Side-chain substitutions in a nanobody against a MerR family regulator

The site considered here, on a MerR family transcriptional regulator from Bacteroidota, poses a problem of mixed chemistry. Its helices, loop and short strand place hydrophobic side chains beside acidic and polar ones, so a binder must bury the former without stripping the latter of water or hydrogen-bond partners. Every structure and outcome below is computed by structure prediction, and none is measured in an assay.

Target sequence: MNTNDLVPVTVLCMHYKIEMSFFYSLEEVGLINLESIEETKFIPSESIGEIEKIIRLQQDLNLNLEAIDVVFNLLNKVSVLQDELQSARNRLQIYERNEYI

Starting nanobody sequence: DVQLQESGGGSVQAGGSLTLSCTASGLPLSLSVMGWYRQAPGKERELIATISSFRNIKYKDSVQGRFIITRDNTGDNTKSTVTLQMNRLKPEDTAVYYCNTRYALSGEETWGQGTRVTVSS

Co-folded model of the target and the binder:
């Protein structure tokens, strides 16, 4: 693992077309720590994987962090309901198969 | 709703080590801070260490260098496991240790039941 791997936040901003304020909001709430070297902000490369998950949602939907939090809550509810639906379908399929056999 | 499963407490002699584990599940945890607090008898609960979903780590000064917090998130961030490795334990580390999760924006928290750690002289 390269301990010297820092990524300039401006590179992420250019690549994903995201404003610096997004990253400042993450730091303000304690999620990340932006390292400053000669007035340039950096993120450790190890943190980028998790940050990119959030960036993709912002890029696709142009959402602020509060809206992204709502989206994640809704996605979890959908996942739970899909699991419940699949369980109910599996049970129903067993009864329907037994009735016809 | 967030569910917390704690494990790993117990008794050790001074200088020993223990590892606490806490798994959070039930909601997306992508914008969360997880950590450990402790409460000794007759004292207020105190923050020991935190780690965010982006692995931003903070320690209480008195445990810095002795305790190591790590976090592992499952792929869709519906489960997170936080581990606190406690090394070179001292009698003053004796307390009930509580796992905590906090959503970073709302501040909404969930607490574990607590895990007793006893360090004898």
């Amino acid at each position: 693992m390269n301990t010297n791997d820092l990524v300039p936040v401006t590179v992420l901003c250019m690549h994903y077309k995201i404003e610096m304020s997004f990253f400042y909001s993450l730091e303000e709430v304690g999620l990340i720590n932006l390292e400053s070297i000669e007035e340039t902000k950096f993120i450790p490369s190890e943190s980028i994987g998790e940050i990119e998950k959030i960036i993709r949602l912002q890029q696709d939907l142009n959402l602020n962090l509060e809206a992204i939090d709502v989206v994640f809550n809704l996605l979890n509810k959908v996942s739970v309901l899909q699991d419940e639906l699949q369980s109910a379908r599996n049970r129903l399929q067993i009864y329907e198969r037994n009735e016809y056999i | 709703d967030v569910q917390l499963q704690e494990s790993g407490g117990g008794s050790v002699q001074a200088g020993g080590s223990l590892t606490l584990s806490c798994t959070a599940s039930g909601l997306p945890l992508s914008l969360s801070v997880m950590g450990w607090y402790r409460q000794a008898p007759g004292k207020e609960r105190e923050l020991i260490a935190t780690i965010s979903s982006f692995r931003n780590i903070k320690y209480k000064d008195s445990v810095q260098g002795r305790f190591i917090i790590t976090r592992d998130n499952t792929g869709d961030n519906t489960k997170s496991t936080v581990t606190l490795q406690m090394n070179r334990l001292k009698p003053e580390d004796t307390a009930v240790y509580y796992c905590n999760t906090r959503y970073a924006l709302s501040g909404e928290e969930t607490w574990g039941q607590g895990t007793r750690v006893t360090v004898s002289s």

Residues are numbered sequentially along each chain, without an antibody numbering scheme, and substitutions always refer to the binder. Each candidate is made from, and compared with, the best design so far, called the parent sequence.

1. F54L alters CDR2, where Phe54 lies against target Leu26, Leu31, Ile32, Glu50, Ile51 and Ile54 and makes a backbone hydrogen bond to Ser47. Predicted affinity is higher, and this candidate becomes the parent sequence. Leucine keeps all these contacts except Ile51, while binder Leu29 gains target Asn76 and binder Ser30 loses Phe72. The smaller hydrophobic side chain may let the loops settle more comfortably.

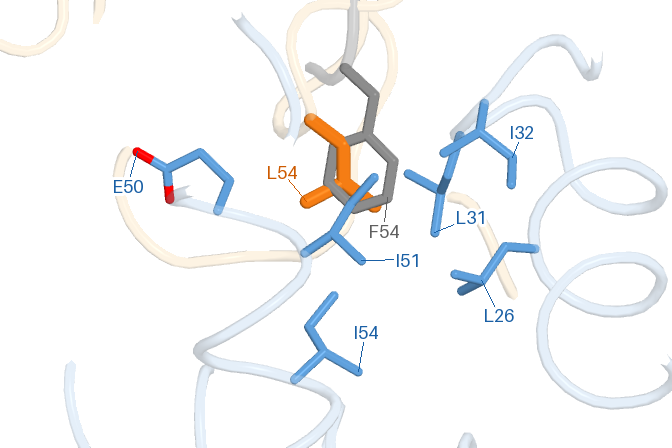
F54L beside target Leu26, Leu31, Ile32 and Ile54, with the old side chain in gray, the new one in orange and target residues in blue. In every panel, a dashed line is a polar contact in that particular model; a bond that most other predictions lack is treated as absent in the text.

2. S53R+A104E+L105R spans CDR2 and CDR3. Ser53 only grazes target Leu31 and Glu50, Ala104 rests on Val29 and Leu31, and Leu105 meets Val29, Leu65, Glu66 and Asp69. Predicted binding is sharply reduced, and no reliable complex emerges. Charges placed against hydrophobic surface probably cost more than nearby acids can repay, although no single substitution can be blamed.

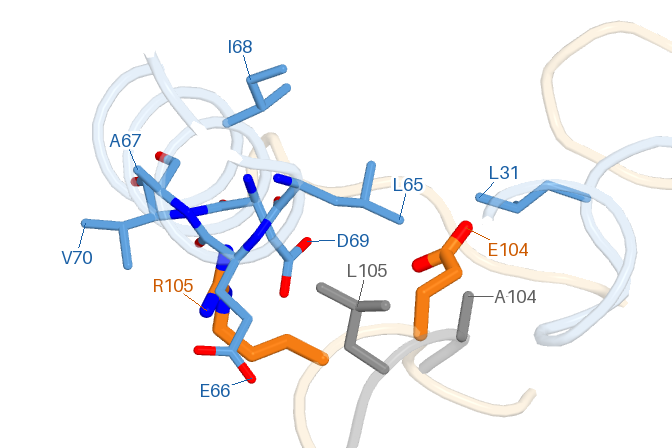
L105R and A104E, laid onto the parent's pose, near target Leu31, Leu65, Glu66 and Asp69.

3. L54F+R102M replaces the leucine on the target's hydrophobic patch and a CDR3 arginine that hydrogen-bonds to the backbone of target Val29. Computed binding goes down steeply, leaving the pose uncertain. This candidate is simply the starting design with Met102, which points to the arginine's loss as the main cause. Methionine has no side-chain donor to maintain that bond.

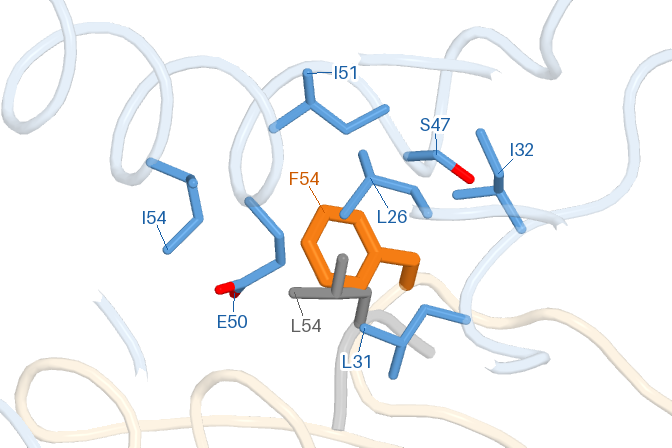
L54F with target Leu26, Leu31, Ile32, Ile51 and Ile54.

4. L54R changes only the leucine that contacts target Leu26, Leu31, Ile32, Glu50 and Ile54. Predicted affinity is much lower, and the binder cannot be placed with confidence. Although Glu50 offers a possible counter-charge, the surroundings are mostly hydrocarbon, where a guanidinium group is presumably costly to bury.

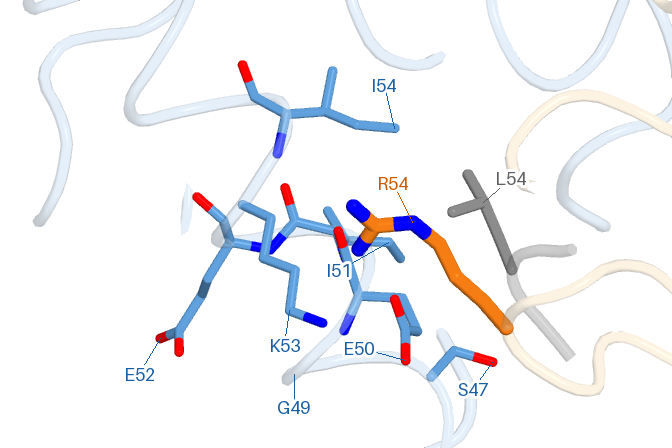
L54R, laid onto the parent's pose, near target Ser47, Glu50, Lys53 and Ile54.

5. R55Y+A104V exchanges Arg55, which brushes target Glu46, Ser47 and Glu50, and Ala104, which sits on Val29 and Leu31. Predicted binding is far weaker, with no dependable arrangement of the chains. Removing a positive charge near two glutamates could be responsible, as could crowding by the branched valine.

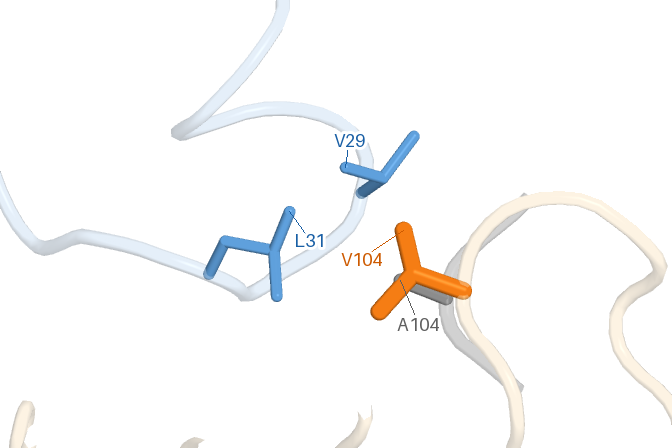
A104V, laid onto the parent's pose, beside target Val29 and Leu31.

6. L29Q+S32W falls in CDR1. Binder Leu29 contacts target Leu75 and Asn76, with a backbone hydrogen bond to the latter, while Ser32 scarcely reaches target Leu31. Predicted binding is essentially unchanged, and the parent sequence stays. Gln29 now lies against Asp69, and Trp32 remains peripheral despite its size, suggesting that neither position contributes much in this setting.

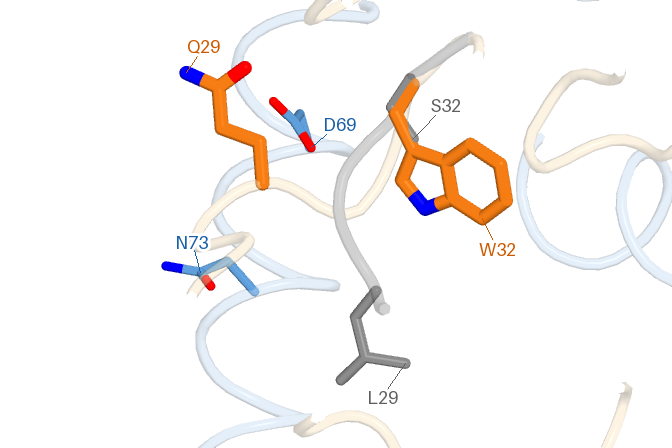
L29Q and S32W near target Asp69 and Asn73, with the old binder laid onto the new pose.

7. L29D+L31F+N56F involves binder Leu29, on target Leu75 and Asn76; binder Leu31, on target Leu31, Asp69 and Phe72; and Asn56, along target Leu31, Ile32 and Asn33, whose backbone it hydrogen-bonds. Predicted affinity increases, and all three substitutions are carried forward. Phe31 additionally reaches target Ile54, Leu65 and Ile68, and Phe56 extends to Pro44, Ser47 and Ile51, whereas Asp29 has no lasting contact. Binder Ile57 gains a backbone hydrogen bond to Asn33, while Leu54 loses its bond to Ser47 and its packing with Leu26 and Ile32. Broader hydrophobic burial by the two rings is the likely benefit.

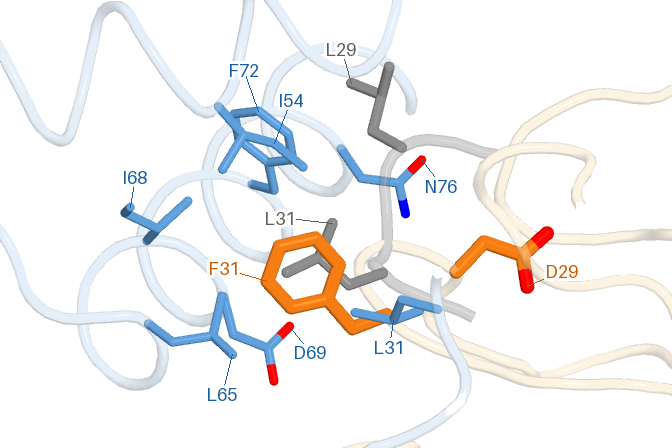
L31F and L29D with target Leu31, Ile54, Leu65, Ile68, Phe72 and Asn76.

8. F56Y+I57L+L105K affects the ring spanning target Leu31 to Asn33, Pro44, Ser47 and Ile51, the isoleucine whose backbone bonds to Asn33, and the leucine on Val29, Leu65 and Glu66. A large decrease in predicted affinity follows, and the docking becomes unreliable. As in candidate 2, a charge replaces Leu105, which may be unfavorable, but the tyrosine hydroxyl or Leu57 could also contribute.

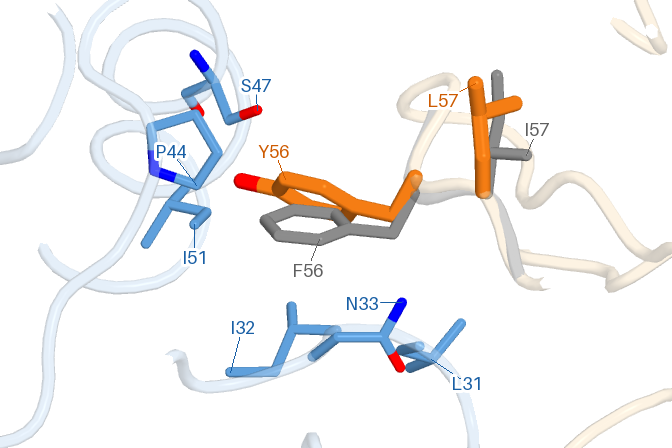
F56Y and I57L, laid onto the parent's pose, near target Ile32, Asn33, Pro44 and Ile51.

9. F31K+S52I+L54F replaces three residues that touch target Leu31. Phe31 also contacts Ile54, Leu65, Ile68, Asp69 and Phe72, Ser52 hydrogen-bonds to the Leu31 backbone, and Leu54 also meets target Ile54. Computed binding goes down markedly, without a credible pose. Lysine brings charge into a hydrophobic hollow and isoleucine lacks the serine hydroxyl, so either could account for the loss.

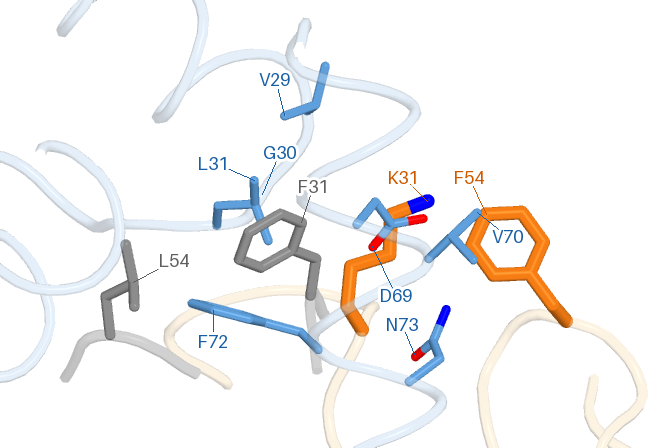
F31K and L54F with target Val29, Leu31, Asp69 and Phe72.

10. L54I+F56L+A104R alters Leu54, on target Leu31 and Ile54; Phe56, on the surface from Ile32 to Pro44 and Ile51; and Ala104, on Val29 and Leu31. Predicted binding is much weaker, and no well-defined complex forms. The first two substitutions preserve hydrophobicity but change shape, and the third puts a long, charged side chain where a methyl group sat. Their effects cannot be separated.

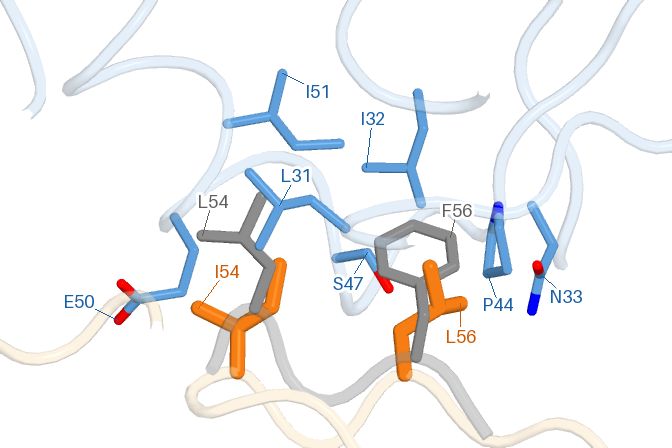
F56L and L54I, laid onto the parent's pose, near target Leu31, Ile32, Pro44 and Ile51.

11. K58T shortens a CDR2 lysine that makes only glancing contact with target Asn33. Predicted affinity decreases greatly, and the binder's position is left unresolved. The contacts do not explain this result; an effect on loop conformation or on attraction to the acidic target is possible.

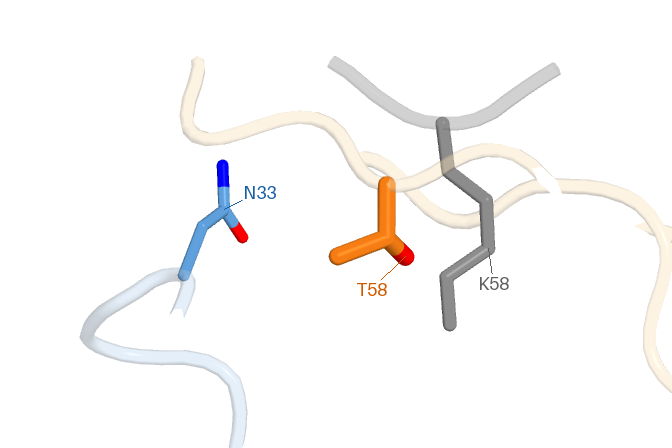
K58T beside target Asn33.

12. F31I+F56N removes two rings, one lying among target Leu31, Ile54, Leu65, Ile68 and Phe72, the other beside Ile32, Pro44 and Ile51. Predicted binding is greatly reduced, and no trustworthy pose remains. Both replacements offer less hydrophobic surface, and isoleucine's branch next to the backbone may also fit poorly.

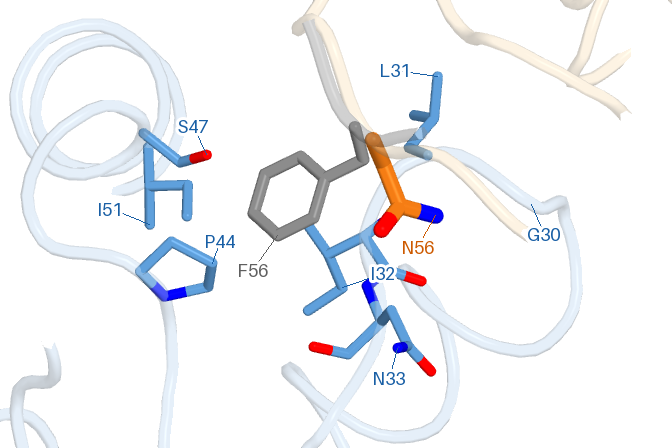
F56N with target Leu31, Ile32, Asn33, Pro44 and Ile51.

13. F31L+F56N returns the same two phenylalanines, with the same target contacts, to their starting identities while keeping Asp29. Predicted affinity is lower. The complex stays defined, but binder Leu31 misses target Leu65 and Ile68, and Asn56 trades Pro44, Ser47 and Ile51 for hydrogen bonds to the Gly30 and Asn33 backbones. Leu54 recovers its earlier contacts, and Ile57 loses its bond. This comparison supports the rings, as a pair, as a source of the gain in candidate 7. Candidate 12 differs only at position 31, so leucine suits that position better than isoleucine does here.

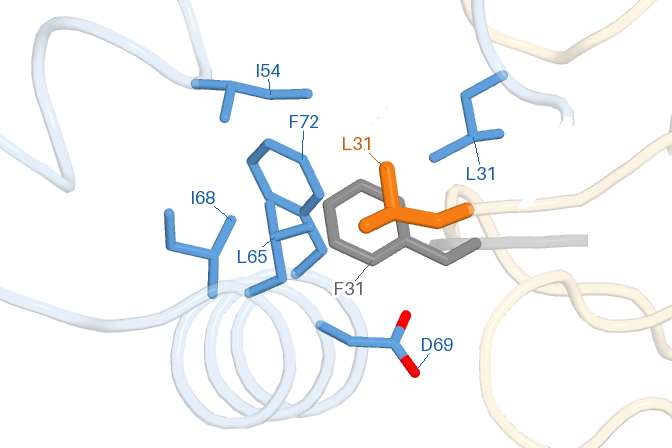
F31L with target Leu31, Ile54, Leu65, Ile68 and Phe72.

14. P28Q+I57H changes a CDR1 proline that just reaches target Asn73 and the CDR2 isoleucine whose backbone bonds to Asn33. Predicted binding is greatly improved, and this candidate becomes the parent sequence. Gln28 makes no persistent contact and His57 keeps the same backbone bond, while Phe31 gains target Asn73 and Leu54 gains Phe72. The new side chains' contacts do not explain the gain. Releasing the proline's backbone constraint might help CDR1 settle, but neither substitution is tested alone.

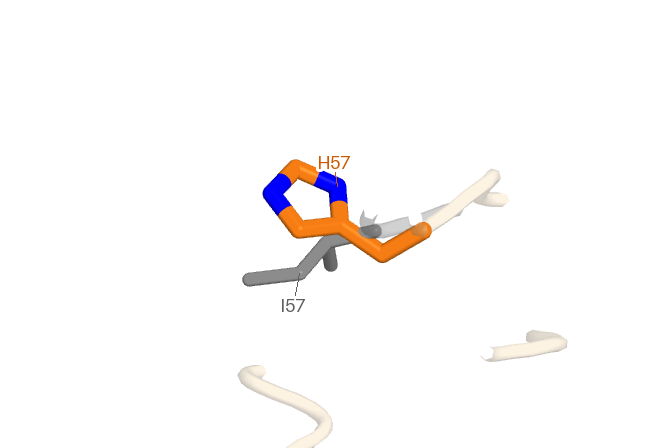
I57H, with no target residue near enough to be drawn.

15. S32Y+V33I+F56N replaces Ser32, which has no stable target contact; Val33, which rests on target Gly30; and Phe56, which now covers Ile32, Asn33, Ile43, Pro44, Ser47 and Ile51. Computed binding goes down sharply, and the pose is no longer secure. Losing the ring probably contributes, but Asn56 is compatible with a defined complex in candidate 13, so the added bulk at 32 or 33 may matter too.

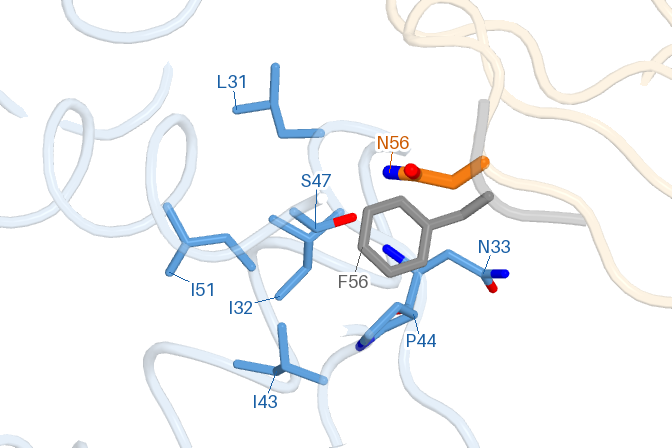
F56N with target Ile32, Asn33, Ile43, Pro44 and Ile51.

16. F31P acts on a residue that contacts target Leu31, Ile68, Asp69, Phe72 and Asn73 and hydrogen-bonds to Asp69 through its backbone. Predicted affinity is far lower, with no convincing placement of the binder. Proline has neither the ring's reach nor a backbone NH, so it probably sacrifices packing and hydrogen bonding together.

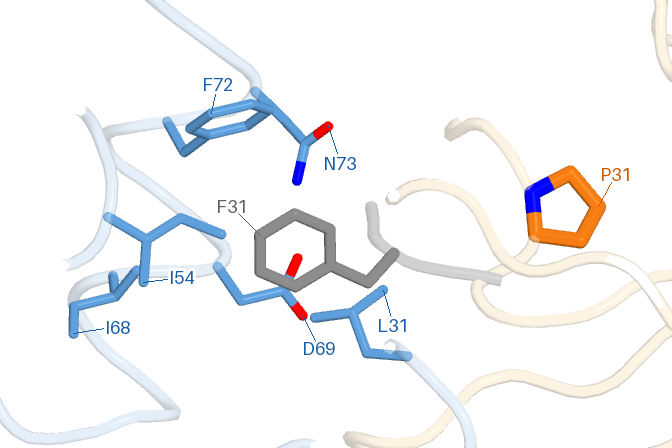
F31P, laid onto the parent's pose, near target Leu31, Ile68, Asp69 and Phe72.

17. L54R is applied to the present parent sequence, in which Leu54 sits against target Leu31, Ile54 and Phe72. Predicted binding is reduced by a wide margin, and the complex is poorly determined. The agreement with candidate 4 suggests that this hydrophobic position rejects arginine in either background.

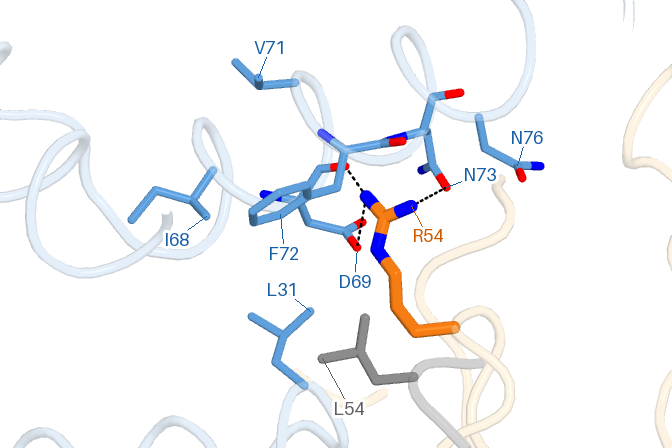
L54R with target Leu31, Ile68, Asp69 and Phe72.

The best design overall is candidate 14, which carries P28Q+L29D+L31F+F54L+N56F+I57H. Its interface is confidently modelled, and its predicted binding is much stronger than that of the starting design.

Final nanobody sequence: DVQLQESGGGSVQAGGSLTLSCTASGLQDSFSVMGWYRQAPGKERELIATISSLRFHKYKDSVQGRFIITRDNTGDNTKSTVTLQMNRLKPEDTAVYYCNTRYALSGEETWGQGTRVTVSS

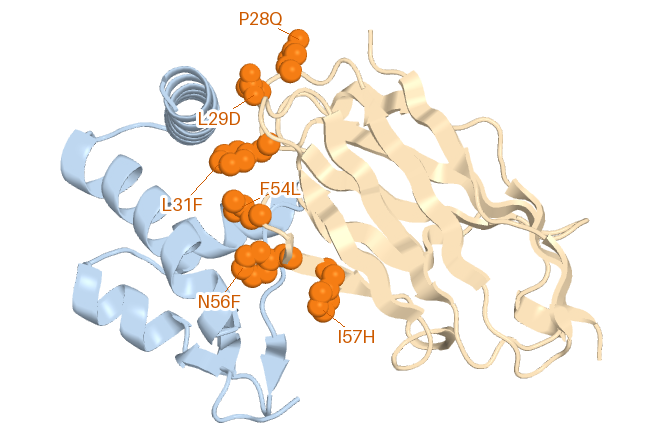
The whole final complex, with the target in pale blue, the binder in pale orange and side chains that differ from the start as orange spheres.

The predictions favor a binder that covers the hydrophobic surface around target Leu31 with uncharged side chains of suitable shape. Phenylalanine at binder position 31 reaches toward Ile68 and Phe72, leucine at 54 covers target Leu31, Ile54 and Phe72, and phenylalanine at 56 spans Ile32, Ile43, Pro44 and Ile51. In CDR3, a small Ala104 and a hydrophobic Leu105 rest on target Val29, although both are varied only in combination with other changes.

Polar groups secure this packing. Binder Ser52 and Arg102 hydrogen-bond to the target backbone at Leu31 and Val29, the backbone of His57 bonds to Asn33, and Ser30 and the Phe31 backbone engage Asp69. In the final model, Asp29 also forms a salt bridge with target Lys77, of untested value. The predictions favor keeping Gln28 and His57 together and retaining Lys58 and Arg102. They disfavor arginine at 54, proline or isoleucine at 31 and giving up both rings, and, less certainly, any charge at 31, 104 or 105.